# Designing a minibinder against a TusA family sulfurtransferase

The target was a sulfurtransferase TusA family protein from Poseidonia.

Target sequence: MAEKKSEVKATHRLDVLGFYCPVPVVKTRQTLHKLTNGDVLEVLADDPETLHDMPLLLNRSQHQLLGIVNENGEIRFTIEVIK

Starting binder: DPLYHNMYVAVKFVVDGVPYLISALVEDGILYLSLRAPGERRYLVKVKVENPYFRRVLELVLRAKNAKSDEEKKRIFEEIRRIIEENPEYFPPI

The predicted pose of the binder on its target:
Amino acid sequence: MAEKKSEVKATHRLDVLGFYCPVPVVKTRQTLHKLTNGDVLEVLADDPETLHDMPLLLNRSQHQLLGIVNENGEIRFTIEVIK
Amino acid sequence: DPLYHNMYVAVKFVVDGVPYLISALVEDGILYLSLRAPGERRYLVKVKVENPYFRRVLELVLRAKNAKSDEEKKRIFEEIRRIIEENPEYFPPI
């Protein structure tokens, strides 16, 4: 389980550190719209409200949240683009 | 419309020890809005420039940014919340 997660490599990265919602959510949605099926997006955020808002956004989409890592005040979301 | 391109505003304030946030992003004719306070319903909504409430909410956000007191910022927060609650069809979720 953990070993397979370490094998997933992001194809794209979005840095929204230093922004409050709605910015992380809006930029994530915009980026996912531009990406291609099978891409893996890594989103870096530090607004703790993203822990609630990002899953809510993704539940309304076809994309899959692969994981959340919350370390040292930084939150990393790994998202598989499904279109 | 140049008034509505690429604007980010975050207004944090404290009233009676309670922290509040009014946060807005205006991009491509859309105002994306977050209203937050502990223990209250969170608002994470959008409003398009064609919507009659776009200008009114944007003006309130800018007024909050320029407000001289946290009490005034709270009154603006509550006014924006009231507008959203009374007109939910114009404020779909982000």

All structures and binding outcomes here came from prediction rather than experiment.

## The sheet facing the target's Tyr20 to Val26

The first mutant was A10K/Y32L. Binder Ala10 rested against the target's Tyr20, while Tyr32 covered its Pro22 and Val26 and hydrogen-bonded to its Arg29. With these changes, the complex was predicted to be far less stable. No reliable pose emerged, perhaps because lysine crowded the target's Tyr20 or leucine covered less surface than a ring. The starting design remained the incumbent.

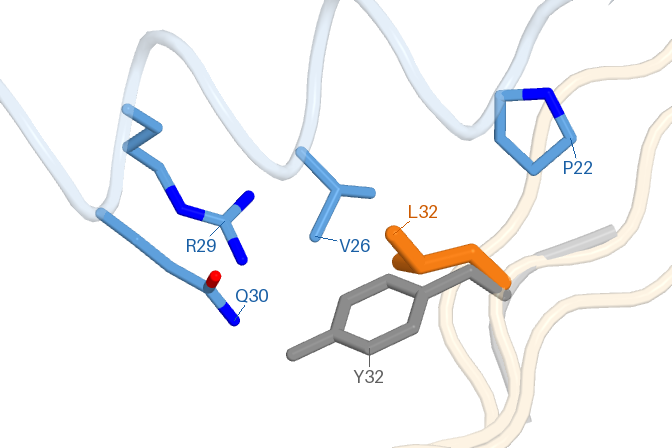
Y32L overlaid on the earlier pose near target Pro22, Val26, Arg29 and Gln30, with the old side chain gray, the new one orange and target residues blue. Here and below, any dashes link polar atoms that lie close in one sampled model; the text counts only contacts that most of the models share.

E40V/E59N replaced two binder glutamates, in a loop and the first helix, that had no lasting contact with the target. Relative to the incumbent, it was expected to bind about the same. Neither new residue engaged the target, and neither was kept.

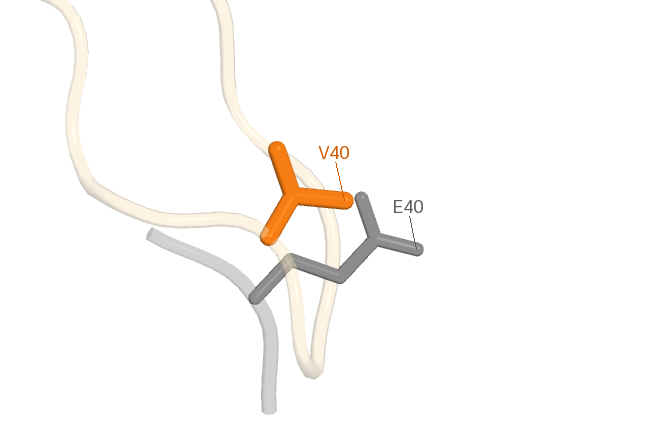
E40V, with no target residue close enough to draw.

Y32F/S34N changed the third strand at Tyr32 and at Ser34, which only grazed the target's Cys21 and Pro22. This form was predicted to grip more tightly and became the incumbent. Phe32 still covered the target's Pro22 and Val26, without the bond to Arg29, while Asn34 lay against Cys21 and hydrogen-bonded to its backbone. That new bond may have outweighed the losses, which included binder Arg42's bond to target His52 and binder Leu44's contact with target Asp53. The two changes' contributions could not be separated.

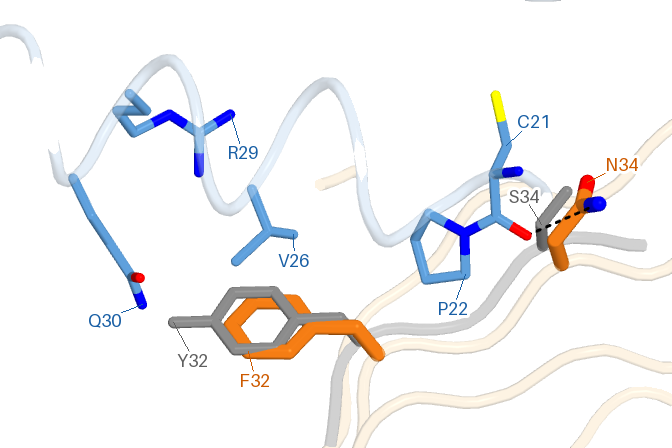
Y32F/S34N beside target Cys21, Pro22, Val26, Arg29 and Gln30.

L44F altered a fourth-strand leucine that now touched only the target's Pro22. Under this change, predicted affinity went up, and it was carried forward. Phe44 reached the target's Cys21, Pro22, Val25 and Asp53, although binder Arg42 stopped packing against target Glu49. The broad ring probably filled space that leucine had left open.

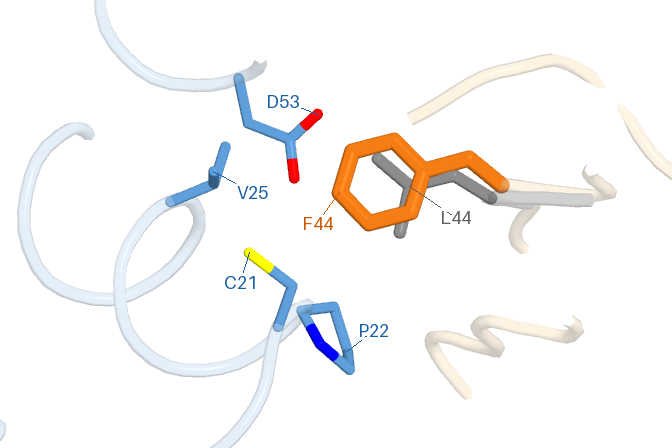
L44F beside target Cys21, Pro22, Val25 and Asp53.

N34Y replaced the asparagine that hydrogen-bonded to the target's Cys21 backbone and, by now, to Glu49. The modelled complex was far less stable, so Asn34 stayed. Tyr34 touched the target's Cys21 and Pro22 and bonded to Asp53, but both earlier hydrogen bonds vanished, as did binder Phe44's contact with Cys21. Tyrosine was probably too long for a site that suited a short polar group.

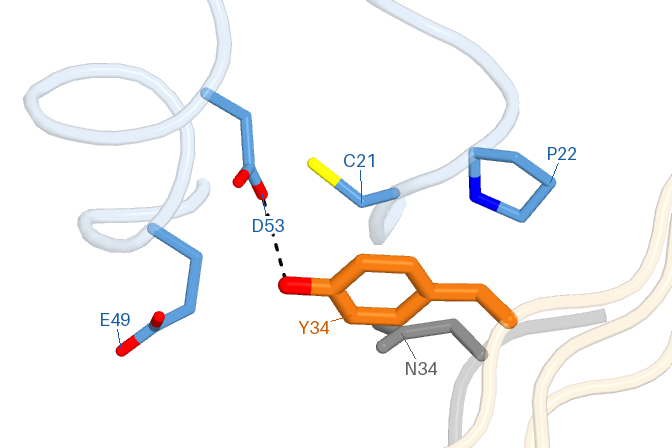
N34Y beside target Cys21, Pro22, Glu49 and Asp53.

A24W/F32M changed binder Ala24, which barely reached the target's Pro22, and Phe32, which lay over Pro22 and Val26. It was expected to bind far worse than the incumbent and was dropped. With no dependable pose, the cause was uncertain: tryptophan may have strained the binder's fold, or flexible methionine may have been a poor substitute for the ring.

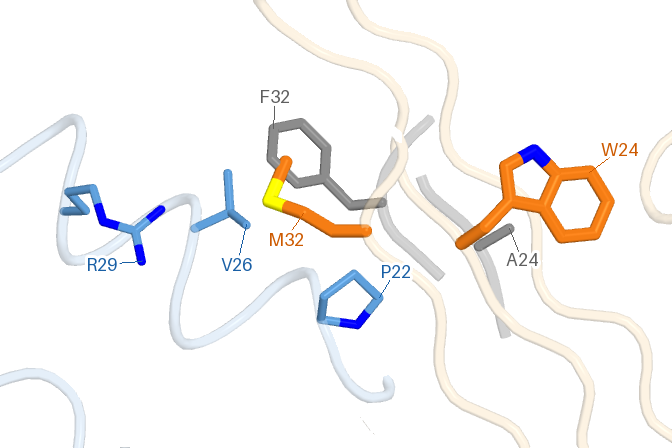
A24W/F32M near target Pro22, Val26 and Arg29.

K12R/F32P changed the same phenylalanine along with first-strand Lys12, which lay against the target's Tyr20 and hydrogen-bonded to it. This form had a much weaker predicted grip and was discarded. It too lacked a convincing pose. Proline has no backbone NH and may have disrupted the third strand, though the arginine could also have contributed.

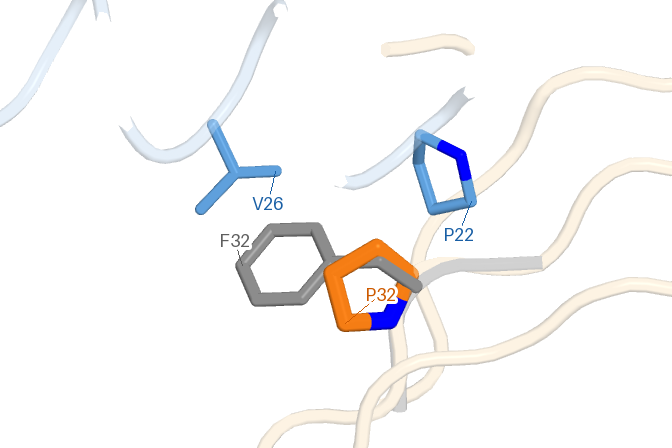
F32P overlaid on the earlier pose near target Pro22 and Val26.

## The charged rim and the target's Tyr20 loop

S23T/R36E altered binder Ser23, hydrogen-bonded to the target's Cys21 backbone, and Arg36, salt-bridged to its Glu49. Computed affinity went down, and the incumbent stood. Thr23 only brushed the target, and Glu36 placed a negative charge beside target Glu49, a likely source of repulsion. Binder Tyr8 and Ala10 also lost contacts with the target's Phe19 and Tyr20, suggesting a shifted pose.

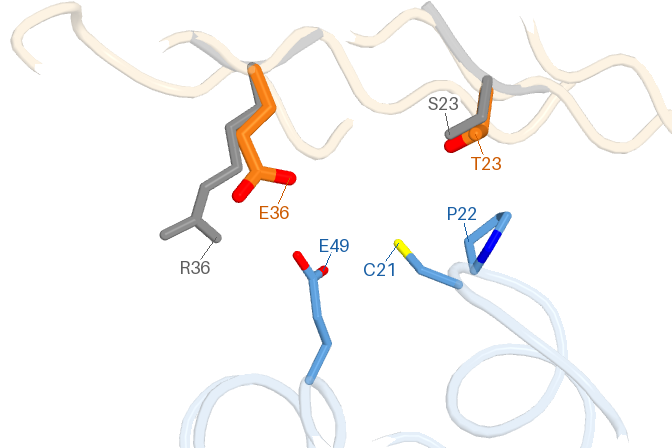
S23T/R36E near target Cys21, Pro22 and Glu49, with the old binder overlaid on the new pose.

E27R/N34V replaced binder Glu27, which formed a salt bridge with the target's Lys27 and a hydrogen bond with its Gln30, and Asn34, the partner of target Cys21 and Glu49. The complex was predicted to be much less stable, and neither change was kept. No trustworthy pose was found. Arginine could have repelled the target's Lys27, and valine's side chain could not supply asparagine's hydrogen bonds.

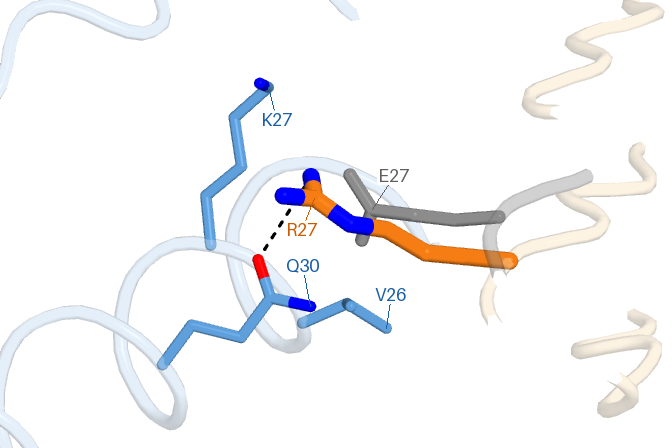
E27R near target Val26, Lys27 and Gln30.

K12P/S23A changed two hydrogen-bonding binder residues: Lys12, paired with the target's Tyr20, and Ser23, paired with its Cys21 backbone. The mutant was expected to bind better than the incumbent and replaced it. Pro12 rested on the target's Tyr20, while Ala23 lightly touched Tyr20, Cys21 and Pro22. The loss of two hydrogen bonds did not explain the gain, although compact nonpolar groups may have fitted this loop at a lower cost in shed water.

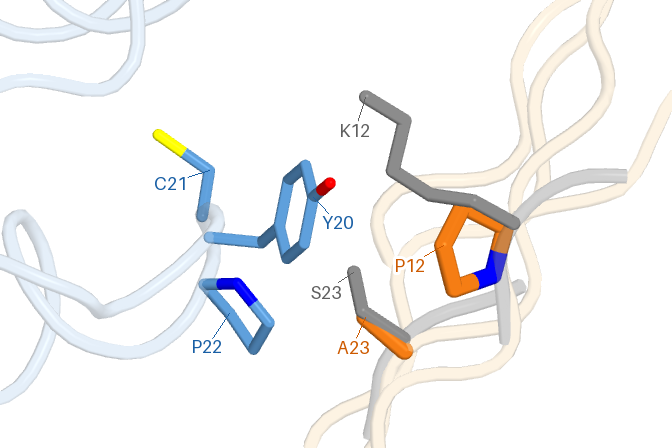
K12P/S23A beside target Tyr20, Cys21 and Pro22.

P2A/E27D changed binder Pro2, which had no persistent target contact, and shortened Glu27, the partner of target Lys27 and Gln30. This form was predicted to grip about as tightly and was not adopted. Ala2 stayed out of contact, and Asp27 kept the hydrogen bond but lost the salt bridge, which therefore seemed to contribute little.

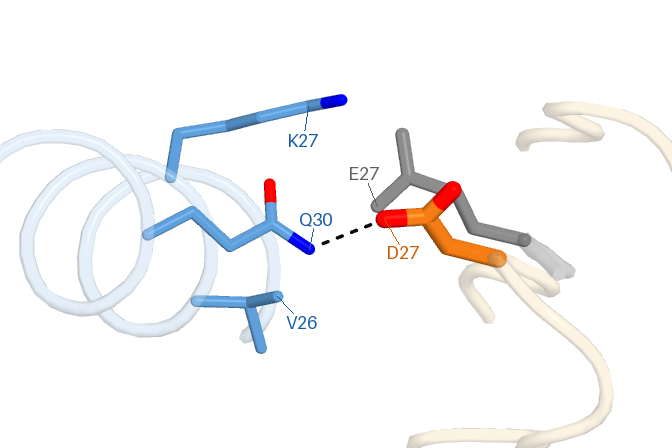
E27D near target Val26, Lys27 and Gln30.

## Around the target's Pro22

F32Y/F44R changed both binder rings on the target's Pro22, with Phe32 also touching Val26 and Phe44 also touching Cys21, Val25 and Asp53. Predicted affinity fell sharply, and both phenylalanines stayed. Tyr32 preserved the packing, while Arg44 formed salt bridges with the target's Glu49 and Asp53 and a hydrogen bond with His52. However, the nonpolar contacts at position 44 disappeared, and binder Arg42 lost its bridge to target Asp53. The new charge pairs probably could not repay the lost packing, though arginine was not tested alone.

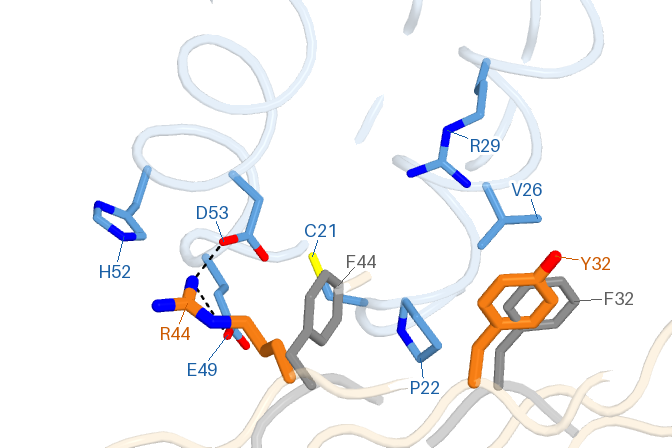
F32Y/F44R amid target Cys21, Pro22, Val26, Arg29, Glu49, His52 and Asp53.

K46S/E71K altered binder Lys46 in the fourth strand and Glu71 in the second helix, neither then in steady contact with the target. The complex was computed to be more stable, and this mutant became the incumbent. Neither new residue made a lasting contact, so the reason was unclear. Lys46 had lain near the target's Arg29 in the starting design, and its removal may have eased repulsion.

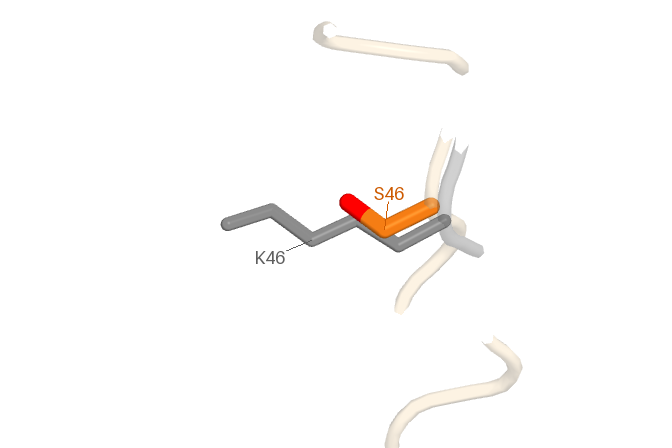
K46S, with no target residue close enough to draw.

L21V/F32L shrank binder Leu21, which sat against the target's Tyr20, and Phe32, over its Pro22 and Val26. It was expected to bind far worse than the incumbent and was set aside. Both new residues kept those partners, but binder Phe44 lost target Val25. Smaller side chains may have packed more loosely, despite a new salt bridge from binder Arg36 to target Asp47.

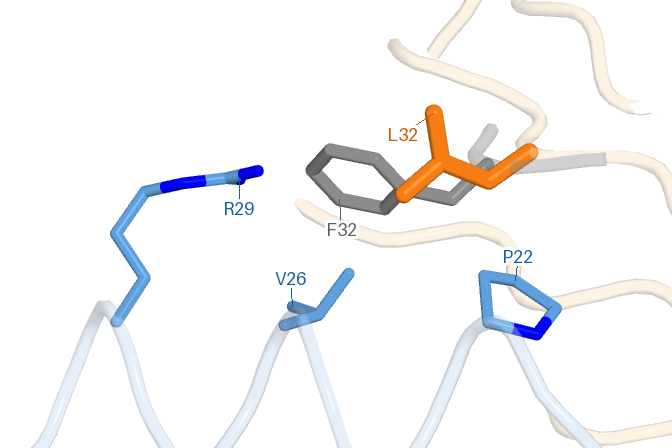
F32L near target Pro22, Val26 and Arg29.

A23R/F32L paired the same change at Phe32 with one at binder Ala23, which skimmed the target's Tyr20, Cys21 and Pro22. This form had a far weaker modelled grip and was not retained. It gave no credible pose. Arginine probably lacked room against the loop, and loss of the ring may have added to the cost.

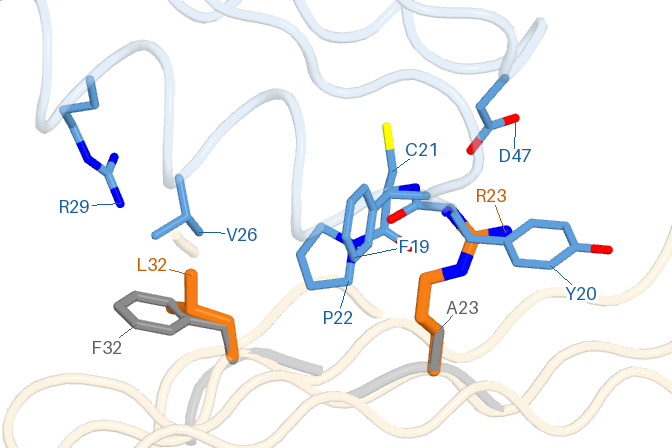
A23R/F32L overlaid on the earlier pose near target Phe19, Tyr20, Cys21, Pro22, Val26, Arg29 and Asp47.

L21F/A23I enlarged binder Leu21 and Ala23, both beside the target's Tyr20. Under these changes, predicted affinity went down, leaving the incumbent in place. Phe21 touched the target's Tyr20 and Ile23 touched Tyr20 and Pro22, but binder Pro12 and Phe44 lost target Tyr20 and Val25, respectively. The added bulk may have pushed neighbouring contacts apart.

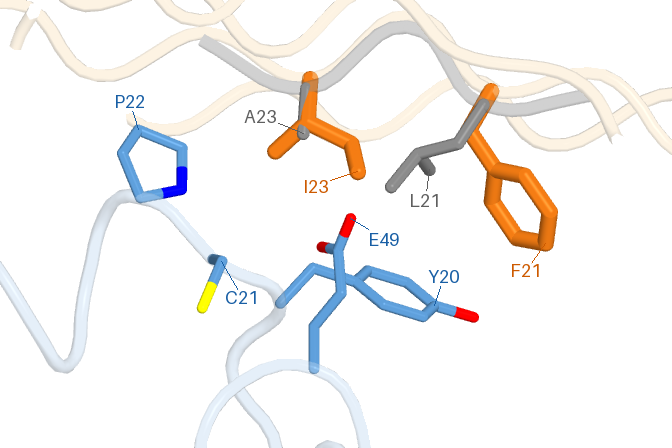
L21F/A23I near target Tyr20, Cys21, Pro22 and Glu49.

## The whole interface

The best design carried K12P/S23A/Y32F/S34N/L44F/K46S/E71K. It had a confidently modelled interface and was predicted to bind far better than the starting design.

Final binder: DPLYHNMYVAVPFVVDGVPYLIAALVEDGILFLNLRAPGERRYFVSVKVENPYFRRVLELVLRAKNAKSDKEKKRIFEEIRRIIEENPEYFPPI

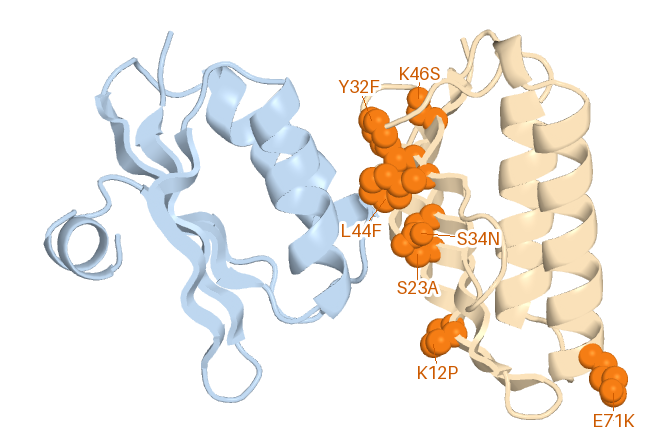
The final complex, with the target pale blue, the binder pale orange and the side chains that differ from the start as orange spheres.

The predictions favored close nonpolar packing on the target's Phe19 to Val26 stretch. Binder Tyr8, Ala10, Pro12 and Leu21 gathered around target Tyr20, Leu25 covered target Val23 and Val26, and Phe32, Phe44 and Ile94 met target Pro22. Phenylalanine was preferred at binder position 44 and asparagine at 34, where it bonded to the target's Cys21 backbone. An aromatic ring at 32 and a small residue at 23 also appeared best, although those positions were only changed in pairs.

At the rim, the favored design set Arg36 and Arg42 against the target's Glu49 and Asp53, and an acid at binder position 27 near target Lys27 and Gln30. The predictions argued against like charges facing these residues, bulk at binder positions 23 and 34, and exchanging the rings over the target's Pro22 for aliphatic or charged side chains, even when that added salt bridges.